Editing a helical minibinder against an HPt domain

The surface our binder covers is formed mostly by helices of the target, together with its amino terminus, and it mixes aromatic and aliphatic side chains with polar and charged ones. The target is an HPt domain-containing protein from Candidatus Roizmanbacteria, and the sequence here may be just one domain of that protein.

The target sequence is: MTNLDLAKYKSLYLKTAREHLIDLKKNLFQLNQNPTDQQLIYEVFRLFHSLKSQNYFMGFEKTANFCKALESFFRAIKEGKRNYDPTKSQVIQDTFTKLENSLANIEKDNTEIDLSQDIINLEEKLGVNMSS

The starting binder, 70 residues long with two helices, is: MRRRYSRAERERLLEQYRKYVFKNLEKILKEIEEAIRRGESEEEIEELEEELEDFFVDKNDSVADKVYDR

Folding the sequences together gives this model.
Amino acid sequence: MTNLDLAKYKSLYLKTAREHLIDLKKNLFQLNQNPTDQQLIYEVFRLFHSLKSQNYFMGFEKTANFCKALESFFRAIKEGKRNYDPTKSQVIQDTFTKLENSLANIEKDNTEIDLSQDIINLEEKLGVNMSS
Amino acid sequence: MRRRYSRAERERLLEQYRKYVFKNLEKILKEIEEAIRRGESEEEIEELEEELEDFFVDKNDSVADKVYDR
């Protein structure tokens, strides 16, 4: 794949990933108002799943692993293994900022942010263990 | 399938999938380039760009199911 083709795919990736983050913010706001709404839980799970997949596809493995942690957290809620706790909303909102920062760094420098410590911090704040 | 893929198997499947996806994205990108050259409307070009985005999102979701989620 040429450098020009890579630039075209990067632009596509950034647009779709940022649209997913916009949708995540909207769905999380609604979920905080109705924490047991199964459609909202599924949609948040689906959006993190899609972000994970897009990042693996592009080779942004560190960003993908961060999305996988979030996907796993919401999968457990979707499957009834945990309840969504709206008092943890700020923890989730902070992840949007971290993802936006990684996308901005990819846009600027073609390099993702190393989110490895952020996964550990996320696990601690949410009280979960994630398998890698 | 219930079996986990090894790391090497995942990388091979992802590479095959990337080749397929990029080939199809390349076709849509060429359609967009040709539409621009023909002077088609911004609405027609935007429709092709939406097709590009939909293909990208839909195919990546499928990869995650096969390679990373099992």

All the structures are computed, and each effect comes from comparing predicted interfaces, so nothing here is measured. Every variant is made from the best design so far and compared with it, and its edits are carried forward only if it does better. At the outset, the binder has no reliably modelled position on the target.

We begin in the binder's second helix with Glu53 to Gln, which is predicted to strengthen binding. The binder now settles into a definite pose, with Gln53 resting against the target's Leu12 and hydrogen bonding to its Glu19. A glutamate here would probably be repelled by Glu19, whereas an amide of much the same size can donate a hydrogen bond to it. We keep Gln53.

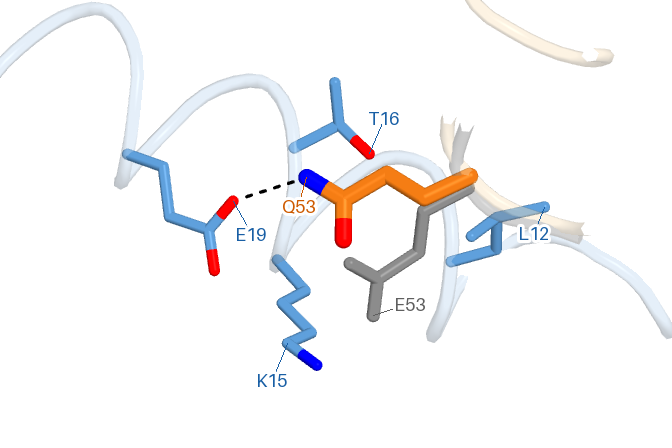
Binder Glu53 to Gln, with the old side chain in gray, the new one in orange, and target Leu12, Lys15, Thr16 and Glu19 in blue. The close-ups each come from a single predicted structure, whose polar contacts are dashed; the text counts only contacts that most of the models share.

In the first helix, Glu26 to Pro is predicted to weaken binding sharply. Glu26 forms a salt bridge with the target's Lys8 and a hydrogen bond with its Tyr9, and the variant cannot be placed with confidence. Proline can make neither interaction and tends to disrupt a helix, so either effect could be responsible.

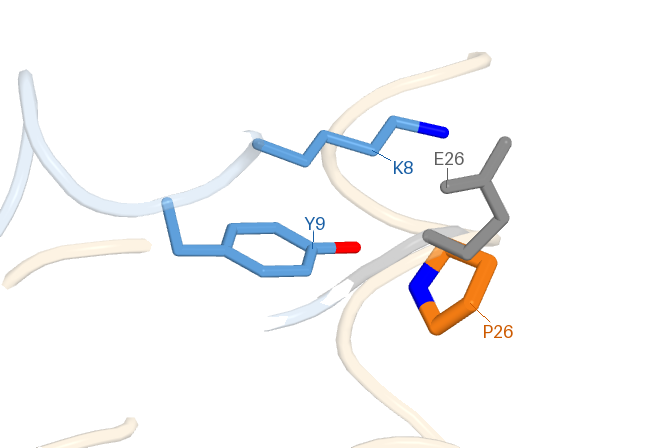
Binder Glu26 to Pro, laid onto the earlier design's pose, beside target Lys8 and Tyr9.

Next come Arg18 to His and Asp69 to Leu together, and predicted binding is much weaker. Arg18 lies against the target's Met1 and Phe57 and hydrogen bonds to the Phe57 backbone. The binder's Asp69 pairs with target Lys52, though it also sits near the like charge of Glu71. With both replaced, no dependable pose remains, and we cannot divide the blame.

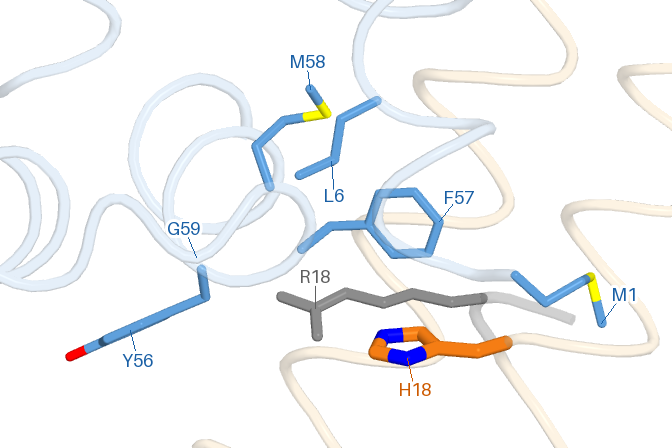
Binder Arg18 to His, near target Met1, Tyr56, Phe57 and Met58.

Pairing Phe22 to Met with Ala64 to Gln is expected to weaken binding. The Phe22 ring nestles among the target's Met1, Leu6, Tyr9 and Phe57, while the binder's Ala64 touches target Ser53. The variant's placement becomes uncertain. A flexible methionine may fill the ring's space poorly, but the glutamine could also contribute.

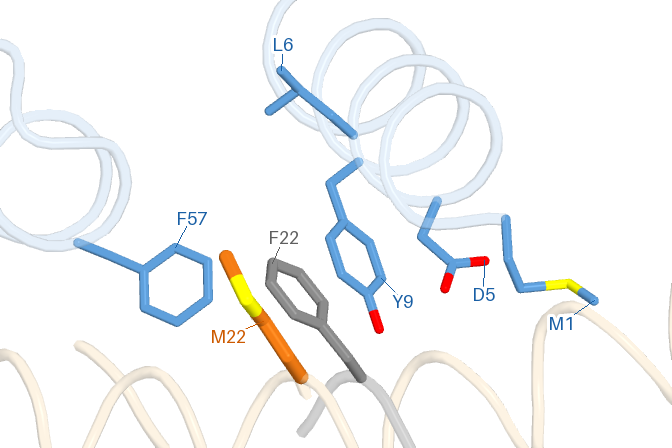
Binder Phe22 to Met, with target Met1, Asp5, Leu6, Tyr9 and Phe57.

With Glu15 to Arg and Phe22 to Ser, the model predicts a large loss of binding. Glu15 touches the target's Met1 and hydrogen bonds to its backbone, and Phe22 packs on that same residue. The variant has no settled pose, perhaps because it disturbs the hold on the target's amino terminus from both positions at once.

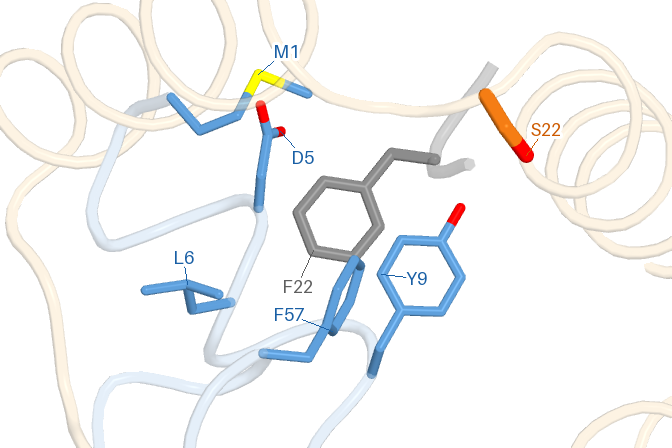
Binder Phe22 to Ser, laid onto the earlier design's pose, with target Met1, Leu6, Tyr9 and Phe57.

Back in the second helix, Gln53 to Lys is predicted to weaken binding. The pose that has Gln53 against the target's Leu12 and Glu19 gives way to an uncertain one. You might expect lysine to pair well with Glu19, but the target's Lys15 is also nearby. Since glutamate and lysine both fare worse than glutamine, this spot seems to prefer a neutral hydrogen-bonding group.

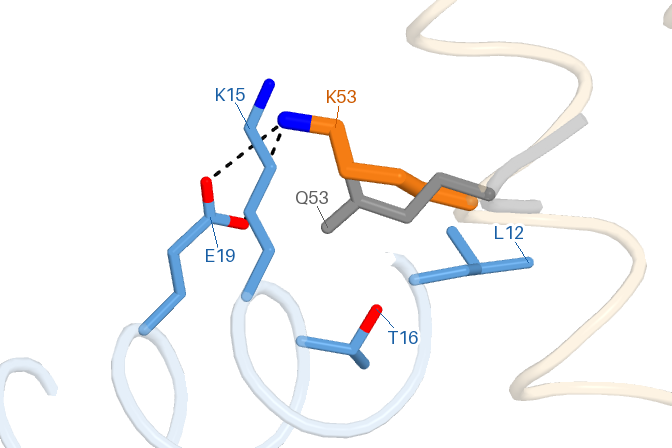
Binder Gln53 to Lys, beside target Leu12, Lys15, Thr16 and Glu19.

Now take Asn60 to Thr with Ala64 to Asn, a combination predicted to strengthen binding greatly. Asn60 touches the target's Ser53, Gln54 and Phe57; Thr60 keeps to Gln54 and Phe57, and Asn64 meets Ser53 as the alanine does. Elsewhere, the binder's Arg7 gains a salt bridge with target Glu61, and its Gln53 and Phe56 both come to rest on target Thr16.

Threonine's methyl group may suit the neighboring aromatic ring, and asparagine may suit the polar serine, letting the whole binder seat better. Neither edit is tested alone, so the credit belongs to the pair. Both join Gln53 in the best design so far.

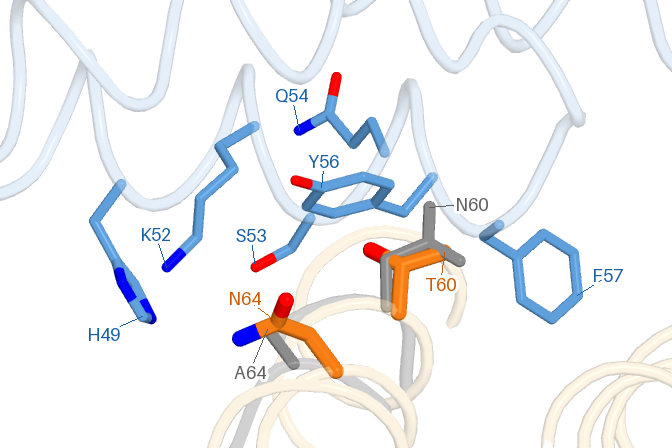
Binder Asn60 to Thr and Ala64 to Asn, facing target Ser53, Gln54, Tyr56 and Phe57.

Leu52 to Phe with Tyr68 to Phe leaves predicted binding about the same. Phe52 keeps the leucine's contact with target Leu12 and reaches Tyr9, while Phe68 lies against target Tyr56 just as the tyrosine does. The binder's Gln53 picks up Leu12, but its Leu29 loses Tyr9, so the changes may simply cancel. Neither edit is retained.

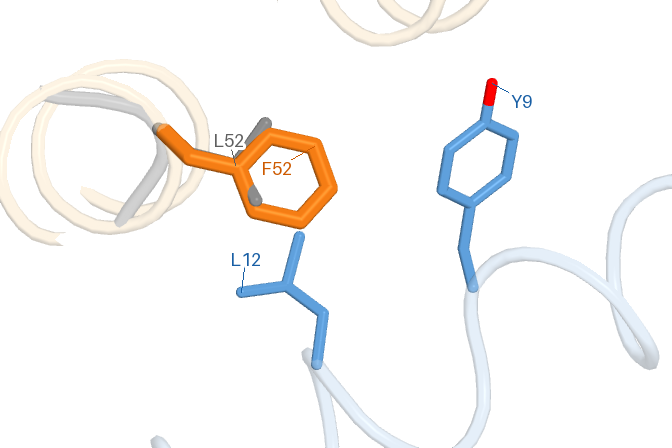
Binder Leu52 to Phe, next to target Tyr9 and Leu12.

On its own, Phe22 to Ser is predicted to weaken binding. Serine retains the backbone hydrogen bond and some packing with target Tyr9, but gives up the ring's contacts with Met1, Asp5 and Phe57. The binder's Leu14, Glu15 and Leu25 lose contacts too, and new ones from its Arg18 and Gln53 evidently do not compensate. The large ring appears to hold this end of the interface together.

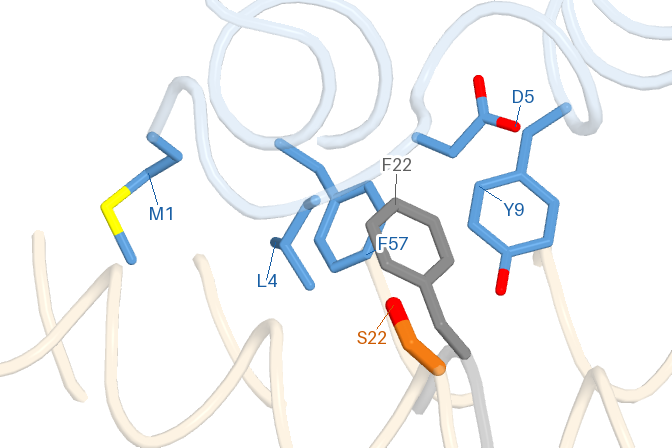
Binder Phe22 to Ser, with target Met1, Asp5, Tyr9 and Phe57.

Leu52 to Phe alone makes no appreciable difference to predicted binding. Again the ring adds target Tyr9 to Leu12 while the binder's Leu29 lets go of Tyr9, and its Gln53 trades packing on Thr16 for Leu12. A bigger side chain here seems only to redistribute the packing.

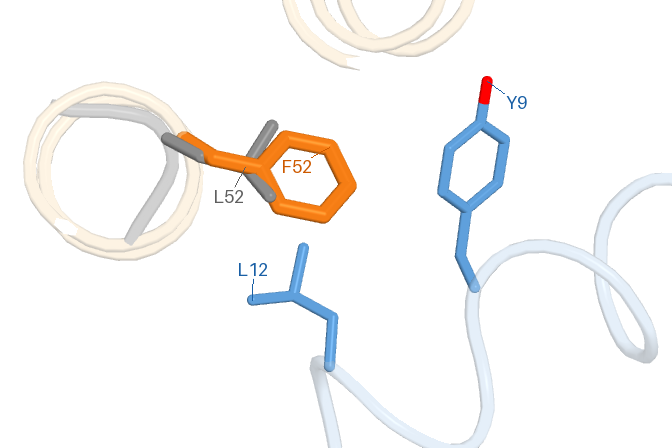
Binder Leu52 to Phe as a single edit, beside target Tyr9 and Leu12.

For Arg18 to Gln, the prediction is far weaker binding. Yet glutamine still touches the target's Met1 and Phe57 and still hydrogen bonds to the Phe57 backbone. Other contacts shuffle: the binder's Asp61, for example, moves its hydrogen bond from target Ser53 to Ser50, and its Gln53 stops packing on Thr16. The contacts do not readily explain a loss this large.

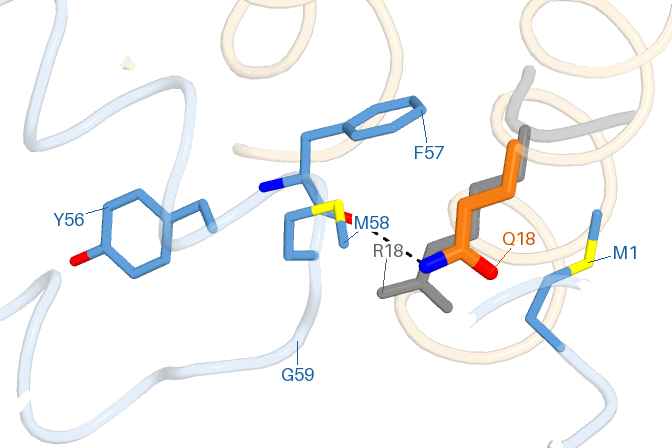
Binder Arg18 to Gln, near target Met1, Tyr56, Phe57 and Met58.

Asp58 to Ala, in the second helix, leaves the binding prediction essentially unchanged. Neither side chain makes a lasting contact with the target, which fits a position with little part in the interface. Asp58 stays.

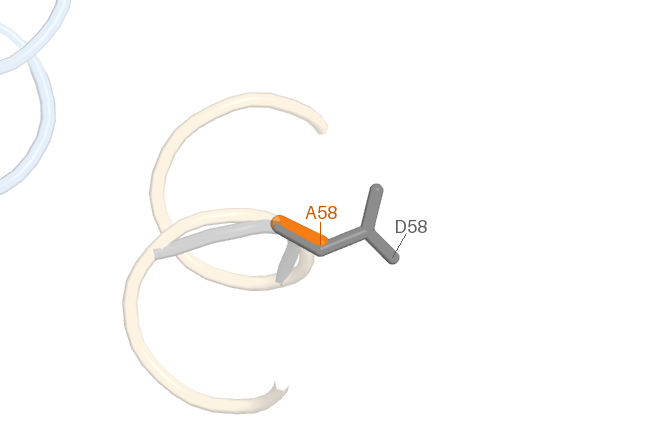
Binder Asp58 to Ala, with no target residue close enough to be drawn.

Arg18 to Lys is expected to weaken binding severely. Lysine keeps the packing and backbone hydrogen bond with target Phe57 but loses Met1, and the binder's Glu15 loses its hydrogen bond to Met1 as well. So positive charge is not enough, and the glutamine result suggests that touching the same partners is not enough either. Arginine's long reach and flat guanidinium group may be what fits here.

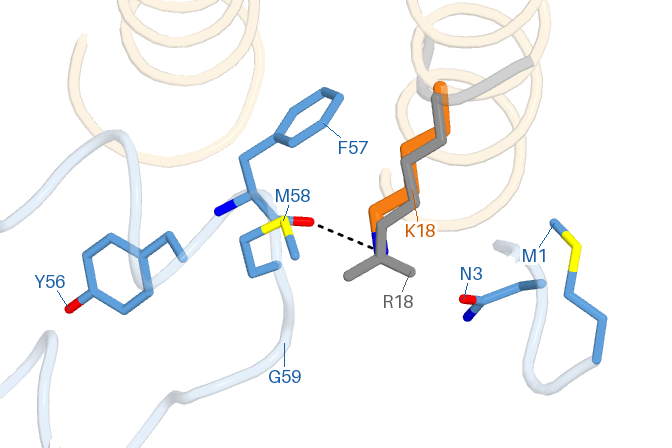
Binder Arg18 to Lys, near target Met1, Asn3, Tyr56 and Phe57.

Predicted binding weakens with Val57 to Leu. The binder's valine only grazes the target's Thr16, His20, Ser50 and Gln54, whereas leucine presses against Thr16, His20 and Gln54. More contact is not always better: these neighbors are polar, and a larger hydrocarbon may crowd them or shield them from water without offering hydrogen bonds.

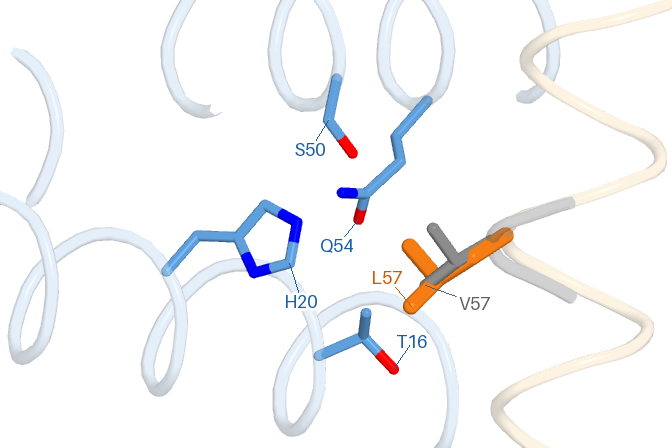
Binder Val57 to Leu, facing target Thr16, His20, Ser50 and Gln54.

Tyr68 to Phe by itself is about neutral for predicted binding. Either ring lies against the target's Tyr56, so the hydroxyl group appears dispensable. With nothing gained, the tyrosine remains.

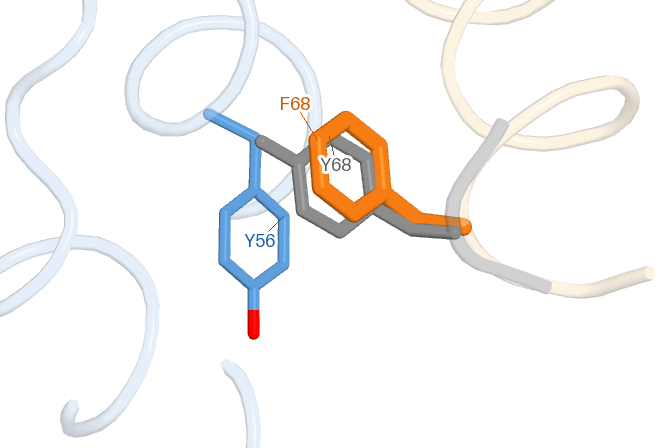
Binder Tyr68 to Phe, against target Tyr56.

Combining Glu15 to Arg with Val57 to Leu is predicted to weaken binding. Arg15 loses the glutamate's hydrogen bond to the target's Met1 backbone and finds no stable partner, while Leu57 again presses on target Thr16, His20 and Gln54. The binder's Leu14 also slips off target Phe57, and its Phe22 off Asp5. Because the leucine is unfavorable alone, we cannot tell how much the arginine costs.

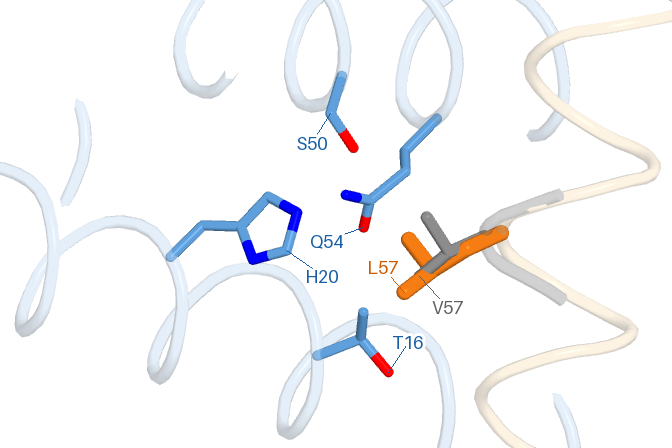
Binder Val57 to Leu, from the variant that also carries Arg15, with target Thr16, His20, Ser50 and Gln54.

Phe56 to Lys brings a steep fall in predicted binding. The binder's Phe56 sits among the target's Leu12, Tyr13, Thr16, Gln54, Phe57 and Met58, and with lysine there the model finds no convincing pose. The likely reason is that this largely nonpolar pocket loses its ring and is offered a charge that is costly to bury.

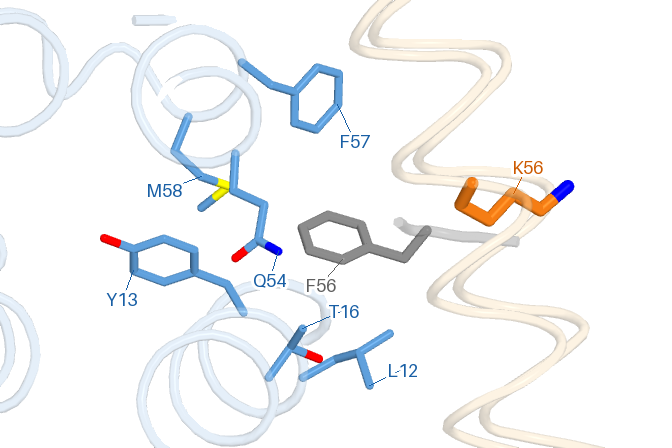
Binder Phe56 to Lys, with target Leu12, Tyr13, Thr16, Gln54, Phe57 and Met58.

The best design overall therefore carries Glu53 to Gln, Asn60 to Thr and Ala64 to Asn, all in the second helix. Its interface is modelled with confidence, and it is predicted to bind far more strongly than the starting design.

Its sequence is: MRRRYSRAERERLLEQYRKYVFKNLEKILKEIEEAIRRGESEEEIEELEEELQDFFVDKTDSVNDKVYDR

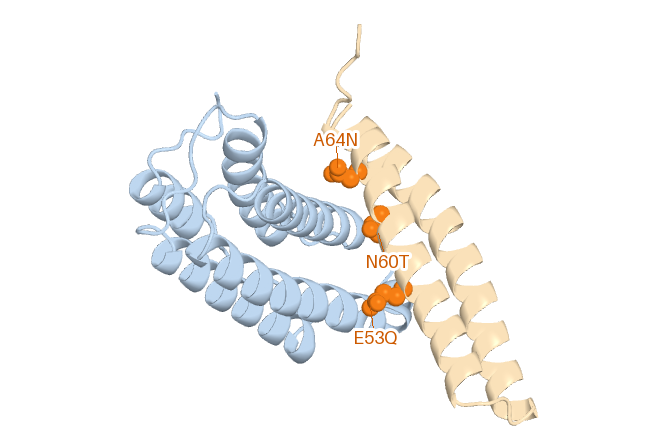
The whole final complex, with the target in pale blue, the binder in pale orange, and the side chains that differ from the start as orange spheres.

So what does this target want from a binder? The predictions favor aromatic rings at binder positions 56 and 22, the first in the pocket lined by the target's Leu12, Tyr13, Phe57 and Met58, the second against its Met1, Tyr9 and Phe57. They favor arginine at binder position 18, reaching target Met1 and the Phe57 backbone, and neutral glutamine at 53, hydrogen bonding to target Thr16 and Glu19. Thr60 and Asn64 are favored as a pair along the target's Ser53, Gln54 and Phe57.

Around this core, the modelled salt bridges run from binder Arg7, Glu26 and Asp69 to target Glu61, Lys8 and Lys52 respectively, though their individual worth is not established. The binder has some latitude, tolerating leucine or phenylalanine at 52, tyrosine or phenylalanine at 68, and aspartate or alanine at 58. The predictions argue against lysine at 56, glutamate or lysine at 53, serine at 22, glutamine or lysine at 18, proline at 26, and enlarging the valine at 57 to leucine where it faces polar target residues.